The antibody Fv examined here covers a surface of short helices and adjoining loops on PTS sugar transporter subunit IIB from an unclassified Spiroplasma. The patch mixes small, polar, charged and aromatic side chains. All structures are models, and every effect on binding is an estimate that awaits experimental testing.

Target sequence: MERKILLACSAGMSTSMVVNKMEKLAQQRNEKCEILALPASDAMDRLNEGWEIILLGPQVRFLETQFKQAAQKQGLDLPIAIIPFQDYAVADADKIFKLVEKTLVNFKK

Starting Fv: VH: QVQLVESGGGVVQPGGSLRLSCAASGFTFSTSDMHWVRQVPGKGLEWVAIITGEDDDTYYADSVQGRFTISRDNSKKTLFLRMNSLRAEDTAVYYCAKELKSWPAMGYWGQGTLVTVSS VL: DIQMTQSPSTLSASVGDRVTITCRASQGISNFLAWYQQKPGKAPKLLIYKASTLQSGVPSRFSGSGSGTEFTLTITSLQPEDFATYYCQQLLLDFTFGQGTKVEIK

In silico complex, binder last:
Amino acid sequence: MERKILLACSAGMSTSMVVNKMEKLAQQRNEKCEILALPASDAMDRLNEGWEIILLGPQVRFLETQFKQAAQKQGLDLPIAIIPFQDYAVADADKIFKLVEKTLVNFKK
Amino acid sequence: QVQLVESGGGVVQPGGSLRLSCAASGFTFSTSDMHWVRQVPGKGLEWVAIITGEDDDTYYADSVQGRFTISRDNSKKTLFLRMNSLRAEDTAVYYCAKELKSWPAMGYWGQGTLVTVSS
Amino acid sequence: DIQMTQSPSTLSASVGDRVTITCRASQGISNFLAWYQQKPGKAPKLLIYKASTLQSGVPSRFSGSGSGTEFTLTITSLQPEDFATYYCQQLLLDFTFGQGTKVEIK
């Protein structure tokens, strides 16, 4: 199943590593995945591009309410989740994809 | 006004355990991100741990990972640090700190509690 | 680990001087930087966050600048009460502090 994920973050090496490891894991699983990582301000301007989920890096976790409000203002039903500190720090792609799946399941309820 | 008051410091032998408390008032505790920071007397500041508001995500400095546990009780508005397997290098003043609402900077600090680990 | 290096470790200055303290990060941290002041026997006090935003109640003689890897704290007219140790802290992930800069009044 194709995943289309927007990762809102701050600039830094950890974000590149997260994206790279998620893309590699999806490829190893023979799954299509589109991941775009942007600074949080840029991500806020691009919510209406067909994203399946928005992930927030832990350093921008305080923006969750603003992202929810921006999505609601545009009429978007857009799941949002914050990546835990440990999973982000070590770029644990498996746990991050599990977060995506859990968030998508909970959102449909 | 935000107030943070640490307690539970004292003298303990190497390998021992201690639990610090931080009583909080003047803000919505359950939604606030909280930290422990320590300072060896006469030395610089060292970040120890964070616990996030609402979802209680935790993260630790490498120097304490696996030995220290940050936790909180929202009903008592109290932050905790459980310290196990204490070492001489854990001797420090321990501060609790509250993040600002809109940025991860530590805007409010307690006065600290001293932990001395000596044989 | 993001290492934070402050310079100088100690500086001596006179009342009225312009003082500049530098903080360098081992990798880019954007504007996720704070400055703190600490006086002997007291808890740290937040001065500046977002690299350049002054915390409420902090005198306007304090200012911060920089982004990425190089940051400065400036005191434009040093006062007797500014005699303290100053710390930078990165706020990107593991919240590491610089080693501190002690400002001594001549």

Binder residues are labelled heavy or light and numbered sequentially along each chain. Each mutant is built on and compared with the parent sequence, the best design up to that point.

## Mutant 1

Light Leu92Trp enlarges a side chain in CDR-L3. The leucine's contacts are unknown, because the starting Fv cannot be placed reliably on the target. Introduced into this binder, the mutation is a predicted improvement for binding, and the mutant becomes the parent sequence. The tryptophan lies against target Ser10, Ala11 and Gln59. Its broad indole ring probably bridges these two loops, giving the Fv a definite seat.

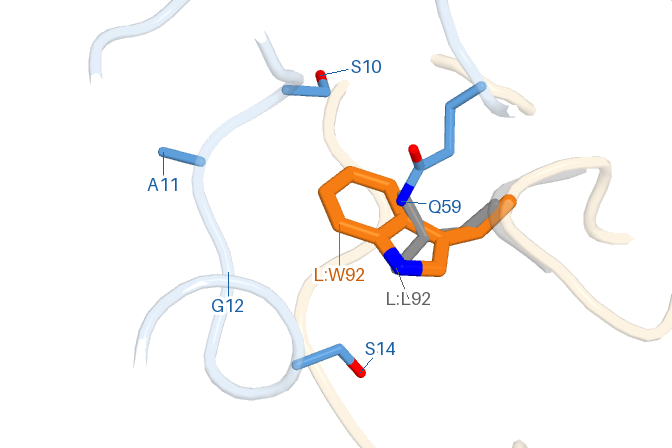
Light Leu92Trp beside target Ser10, Ala11 and Gln59, with the old side chain gray, the new one orange and target residues blue. Each close-up shows one of several predicted models, with close polar atoms joined by dashes; the text follows the consensus of the predictions, so the two can differ.

## Mutant 2

Heavy Ser102Pro + Pro104Thr alters CDR-H3, where the serine grazes target Phe62 and the proline rests against it. Predicted affinity following these mutations turns out much lower. No reliable binding arrangement emerges. Proline restricts the backbone, so moving it may reshape the loop, although neither mutation can be blamed individually.

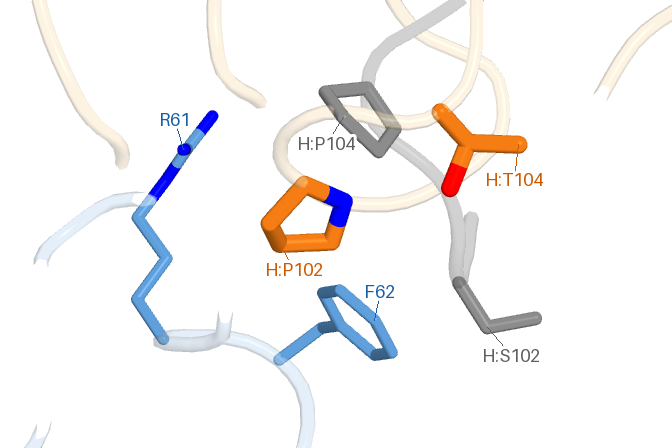
Heavy Ser102Pro + Pro104Thr overlaid on the parent pose, near target Arg61 and Phe62.

## Mutant 3

Heavy Asp57Trp + Pro104Tyr replaces a CDR-H2 aspartate that touches target Pro84 and hydrogen-bonds to the Phe85 backbone, along with the proline against target Phe62. Where these mutations are made, modelled affinity drops steeply. The Fv's position becomes uncertain. Tryptophan cannot accept the aspartate's hydrogen bond, and either large ring may crowd a site that fits a compact residue.

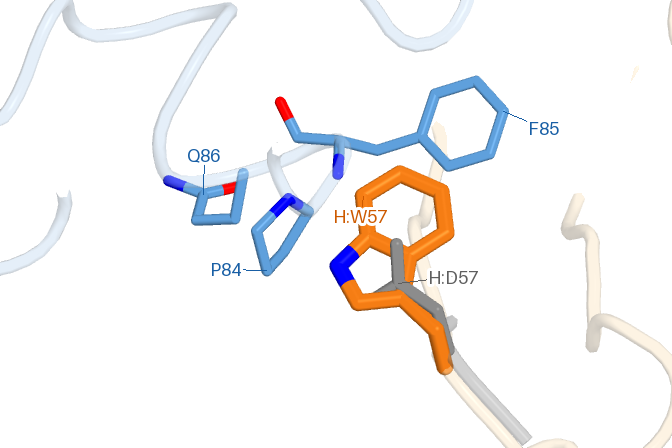
Heavy Asp57Trp overlaid on the parent pose, near target Pro84, Phe85 and Gln86.

## Mutant 4

Heavy Ser102Asp + light Leu93Ile changes the serine at the edge of target Phe62 and a CDR-L3 leucine contacting target Tyr88 and Ala89. Applied to this binder, the pair is predicted to be roughly neutral for binding, and it is not retained. The aspartate still only brushes Phe62, while the isoleucine meets Phe85 and Ala89. The light Trp92 backbone gains a hydrogen bond to target Gln59, but heavy Pro104 leaves Phe62, so gains and losses may cancel.

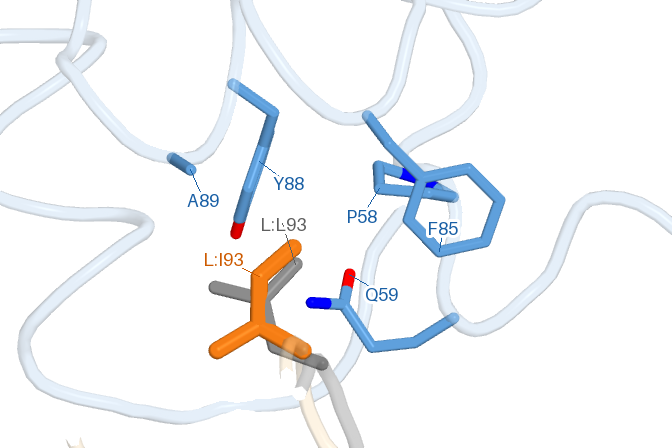
Light Leu93Ile with target Phe85, Tyr88 and Ala89.

## Mutant 5

Heavy Asp33Arg reverses the charge of a CDR-H1 residue that forms a salt bridge with target Arg61. Introduced into this binder, it is a major predicted setback for binding. The model no longer settles on a pose. The likely cause is that an attractive ion pair gives way to repulsion between two long, positive side chains.

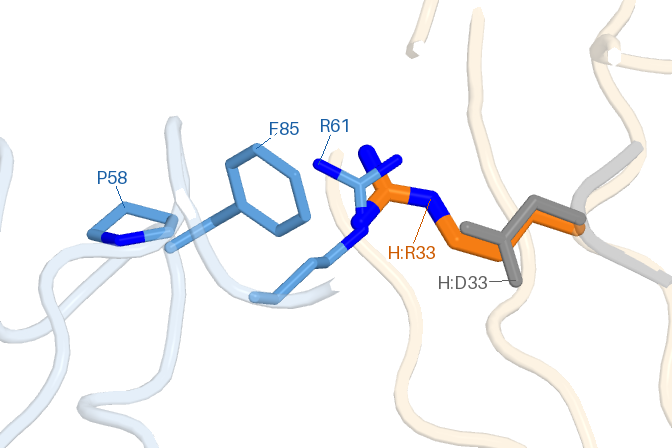
Heavy Asp33Arg overlaid on the parent pose, near target Pro58, Arg61 and Phe85.

## Mutant 6

Light Phe95His substitutes the CDR-L3 ring that lies against target Phe85. Computed affinity following this mutation turns out far lower. The complex cannot be modelled with confidence. Histidine is aromatic but smaller and more polar, which suggests that the site needs a full-sized hydrophobic ring.

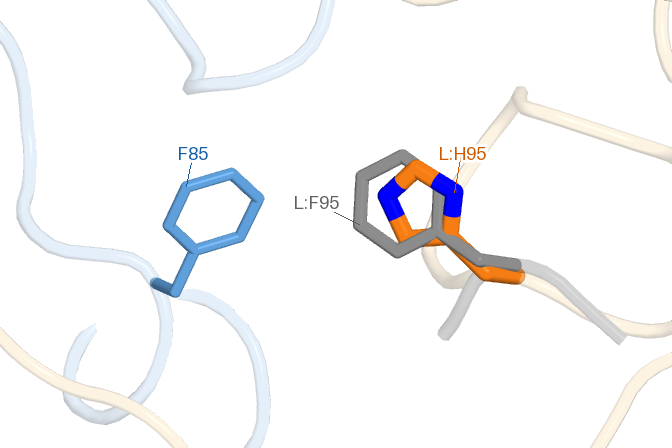
Light Phe95His overlaid on the parent pose, beside target Phe85.

## Mutant 7

Heavy Ser102Asp + light Phe32Tyr changes the serine skimming target Phe62 and adds a hydroxyl to the CDR-L1 ring resting on target Gln59. Where these mutations are made, predicted affinity climbs, and both enter the parent sequence.

The tyrosine keeps the ring contact and adds a hydrogen bond to the Gln59 backbone, while the aspartate remains at the margin of Phe62. The light Trp92 backbone also bonds to Gln59, as it does in mutant 4, which shares the aspartate. The hydroxyl offers a plausible explanation for the gain, but either mutation may contribute.

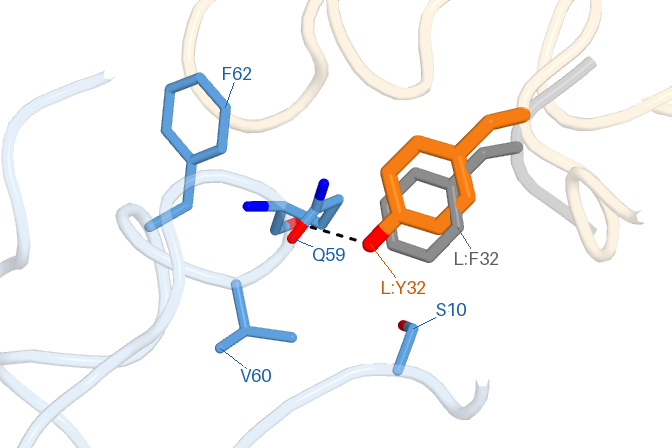
Light Phe32Tyr with target Ser10, Gln59, Val60 and Phe62.

## Mutant 8

Heavy Trp103Tyr + Ala105Ser modifies two CDR-H3 residues: the tryptophan lightly touches target Phe62, and the alanine has no persistent contact. Applied to this binder, the pair is predicted to be detrimental to binding. Neither new residue engages the target consistently, and light Trp92 loses touch with target Ala11. The original residues may help indirectly, by supporting the neighbouring loops.

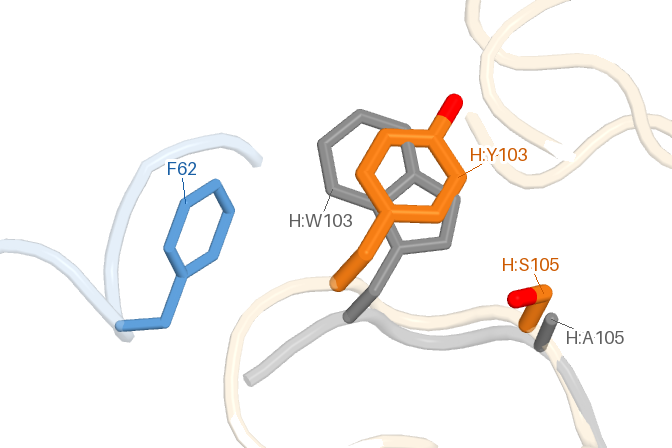
Heavy Trp103Tyr + Ala105Ser near target Phe62.

## Mutant 9

Heavy Trp103Tyr + light Trp92Tyr exchanges both the tryptophan bordering target Phe62 and the one that covers target Ser10, Ala11 and Gln59 and bonds to Gln59 through its backbone. Introduced into this binder, the pair is a severe predicted setback. The Fv shifts on the target. Heavy Tyr103 still grazes Phe62, but light Tyr92 reaches only Ser10, and light Tyr32 loses its hydrogen bond to Gln59. The smaller ring at light 92 may be unable to hold both target loops, though the heavy mutation could share the cost.

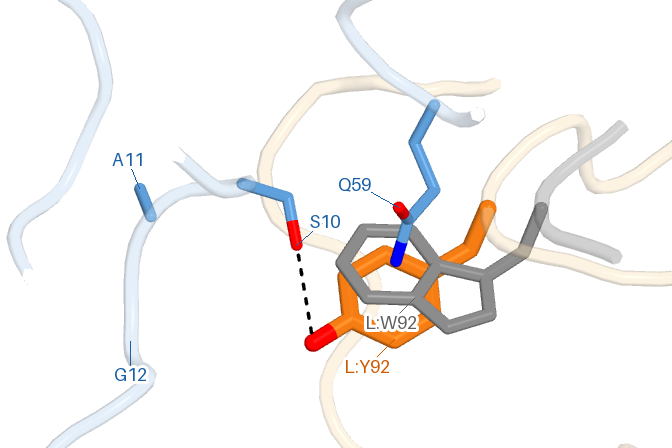
Light Trp92Tyr with target Ser10, Ala11 and Gln59.

## Mutant 10

Heavy Asp55Gly + light Tyr32Ile replaces a CDR-H2 aspartate with no lasting target contact and the tyrosine that touches and hydrogen-bonds to target Gln59. Modelled affinity following these mutations turns out much lower.

Isoleucine keeps the contact but cannot form the bond. Heavy Thr52 and Tyr59 lose target Phe85 and Ala89, respectively. New contacts from heavy Asp57, light Trp92 and light Leu93, to target Phe85, Ser14 and Tyr88 in turn, apparently do not compensate. Both the missing hydroxyl and a more flexible CDR-H2 could be responsible.

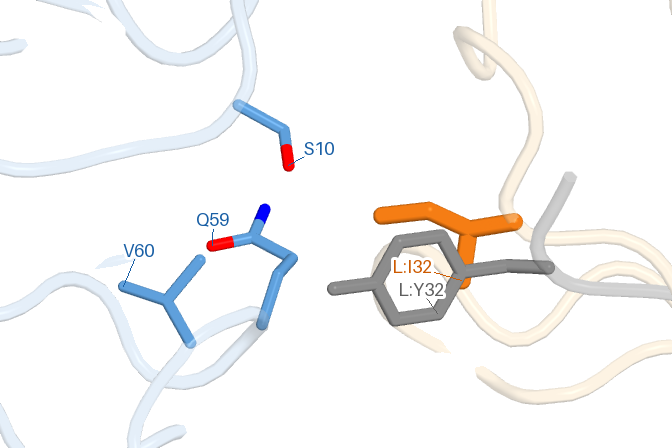
Light Tyr32Ile with target Ser10, Gln59 and Val60.

## Mutant 11

Light Leu93Phe + Phe95Ile moves an aromatic ring along CDR-L3, replacing the residues against target Ala89 and Phe85, respectively. Where these mutations are made, computed affinity falls sharply. No dependable pose remains. Together with the histidine mutant, this suggests that hydrophobicity alone or aromaticity alone is insufficient at light 95, although added bulk at light 93 may also interfere.

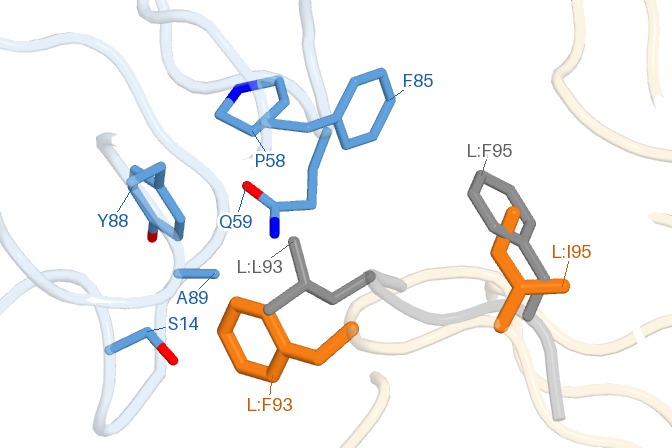
Light Leu93Phe + Phe95Ile overlaid on the parent pose, near target Phe85, Tyr88 and Ala89.

## Mutant 12

Light Tyr32Phe + Trp92Phe alters both residues that hydrogen-bond to target Gln59, of which the tryptophan also covers Ser10 and Ala11. Applied to this binder, the pair is predicted to be strongly detrimental. Both phenylalanines touch Gln59, and light Phe92 keeps Ser10, but the hydrogen bonds and the Ala11 contact disappear. Aromatic contact by itself seems inadequate on these polar loops.

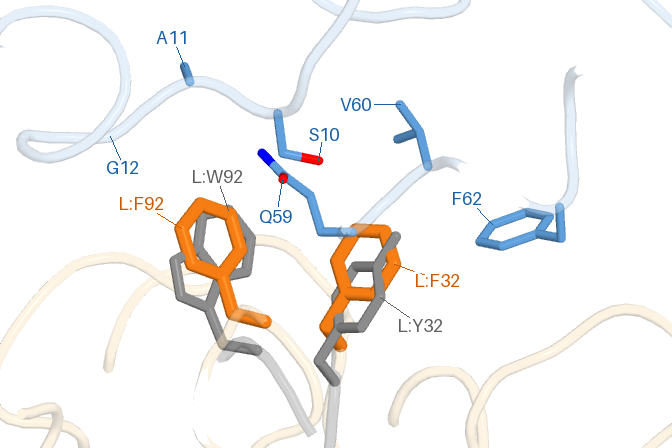
Light Tyr32Phe + Trp92Phe with target Ser10, Ala11 and Gln59.

## Mutant 13

Heavy Thr58Arg + Met106Leu changes one residue each in CDR-H2 and CDR-H3, neither in regular contact with the target. Introduced into this binder, the pair is a predicted improvement, and both mutations join the parent sequence. The new side chains do not engage the target either, so contacts leave the gain unexplained. An effect on loop conformation is possible.

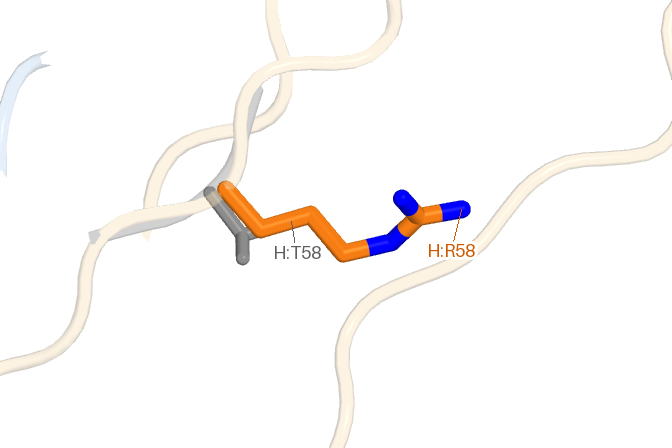
Heavy Thr58Arg, with no target residue close enough to be drawn.

## Mutant 14

Heavy Pro104Asn + light Tyr32Phe removes the proline against target Phe62 and the hydroxyl bonded to the target Gln59 backbone. Predicted affinity following these mutations turns out far lower.

The asparagine now bonds to that backbone, heavy Trp103 settles against Phe62, and light Phe32 touches target Ser10 and Gln59. However, light Trp92 also loses its bond to Gln59. The new hydrogen bond apparently cannot make up for the original pair, the proline's rigidity, or both.

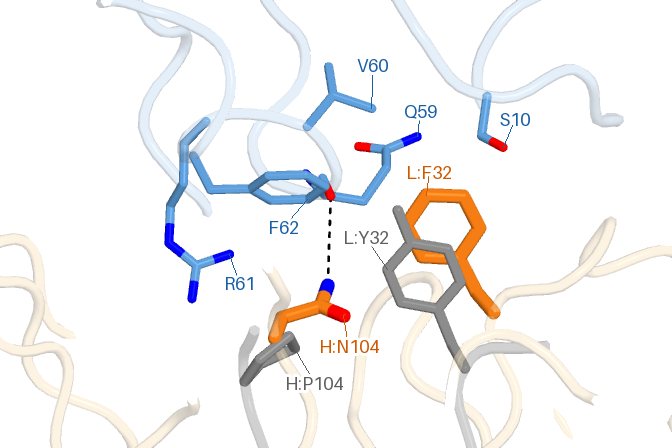
Heavy Pro104Asn + light Tyr32Phe with target Gln59, Arg61 and Phe62.

## Mutant 15

Heavy Ile50Leu + Tyr59Phe makes conservative changes in CDR-H2, where the isoleucine contacts target Phe85 and the tyrosine spans Phe85, Gln86 and Ala89. Where these mutations are made, modelled affinity drops heavily. The Fv has no well-defined placement. The fit around Phe85 may be sensitive to side-chain branching, or the tyrosine hydroxyl may matter beside polar Gln86.

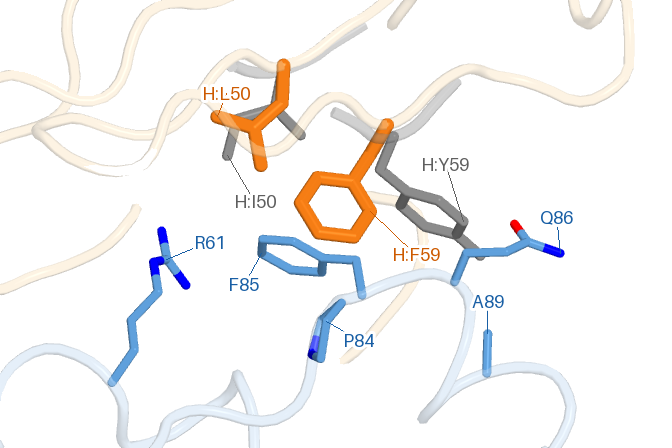
Heavy Ile50Leu + Tyr59Phe overlaid on the parent pose, near target Phe85, Gln86 and Ala89.

## Mutant 16

Light Leu93Ile, now on its own, replaces the leucine contacting target Ala89. Applied to this binder, it is predicted to be detrimental to binding. Isoleucine keeps Ala89 and adds target Phe85, so lost contact does not explain the result. Branching close to the backbone may strain CDR-L3, a cost that heavy Ser102Asp could have masked in mutant 4.

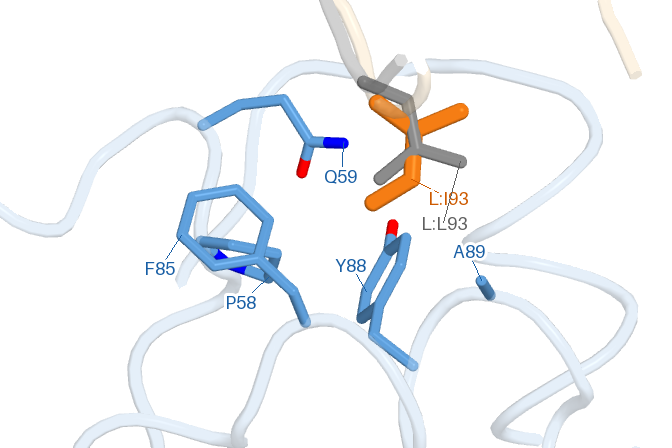
Light Leu93Ile beside target Phe85, Tyr88 and Ala89.

## Mutant 17

Heavy Thr52Val + Tyr59Arg replaces a threonine against target Phe85 and the tyrosine lying across Phe85, Gln86 and Ala89. Introduced into this binder, the pair is a large predicted setback. The binding orientation becomes unreliable. Valine preserves the threonine's shape without its hydroxyl, while arginine brings charge to a largely nonpolar patch. Either could disturb the fit around Phe85.

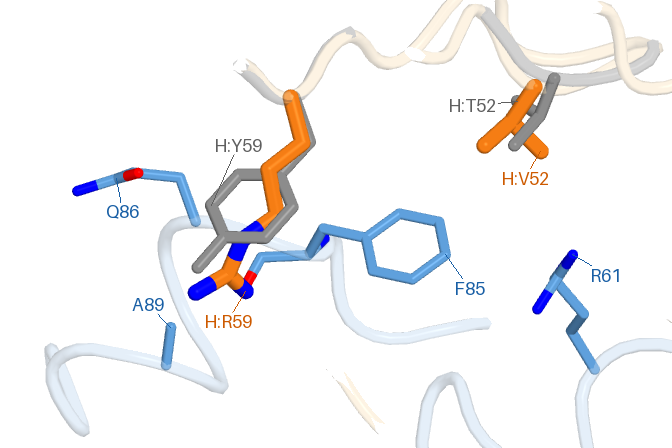
Heavy Thr52Val + Tyr59Arg overlaid on the parent pose, near target Phe85, Gln86 and Ala89.

## Mutant 18

Heavy Asp102Ala + light Trp92Asn shrinks the aspartate, which in this parent rests on target Phe62, and the tryptophan, which covers target Ser10 and Gln59 and bonds to the latter. Computed affinity following these mutations turns out lower.

Alanine only skims Phe62, while asparagine hydrogen-bonds to Ser10 and Gln59. Heavy Trp103 gains contact with Phe62 and light Leu93 with target Phe85, but light Tyr32 loses its bond to Gln59. Polar bonds may partly replace the indole's coverage, since the loss is milder than in the mutants with tyrosine or phenylalanine at light 92, though the accompanying mutations differ.

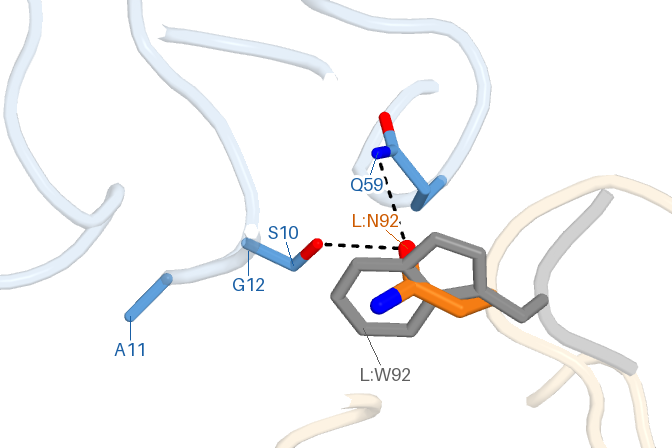
Light Trp92Asn with target Ser10, Ala11 and Gln59.

## The final design and the target's requirements

The best design is mutant 13, which carries heavy Thr58Arg + Ser102Asp + Met106Leu and light Phe32Tyr + Leu92Trp. It has a confidently modelled interface and is predicted to bind far better than the starting Fv.

Final Fv: VH: QVQLVESGGGVVQPGGSLRLSCAASGFTFSTSDMHWVRQVPGKGLEWVAIITGEDDDRYYADSVQGRFTISRDNSKKTLFLRMNSLRAEDTAVYYCAKELKDWPALGYWGQGTLVTVSS VL: DIQMTQSPSTLSASVGDRVTITCRASQGISNYLAWYQQKPGKAPKLLIYKASTLQSGVPSRFSGSGSGTEFTLTITSLQPEDFATYYCQQLWLDFTFGQGTKVEIK

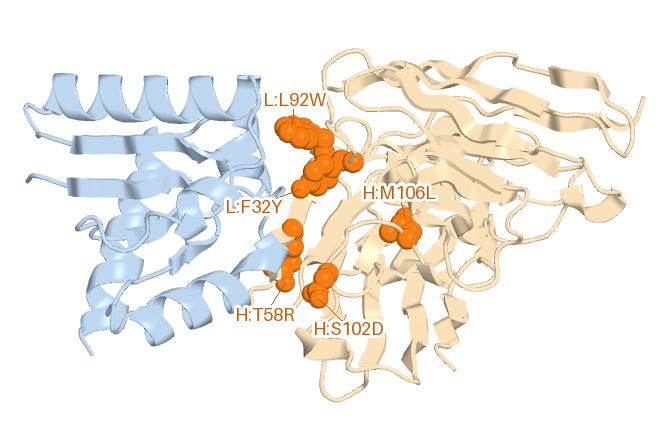
The final complex, with the target pale blue, the binder pale orange and side chains that differ from the start as orange spheres.

At target Ser10 and Gln59, the predictions favor broad rings combined with hydrogen bonding: tryptophan at light 92 and tyrosine at light 32. At target Arg61 they favor negative charge, supplied by heavy Asp33 and Glu99. Target Phe62 is met by compact heavy Asp102 and Pro104, and every mutant lacking that proline fares much worse in the models, always alongside a second mutation.

Around target Phe85 and Ala89, the predictions favor a close, mostly hydrophobic fit from light Phe95 and Leu93 and heavy Ile50, Thr52 and Tyr59, with heavy Asp57 bonding to the Phe85 backbone. Heavy Arg58 and Leu106 are favored as a pair without touching the target. Heavy Glu54 lies near the like-charged target Glu64, a possible repulsion that no mutant tests.

The predictions argue against placing positive charge opposite Arg61, giving up the hydrogen bonds to Gln59, shrinking light Trp92, or making even conservative substitutions around Phe85.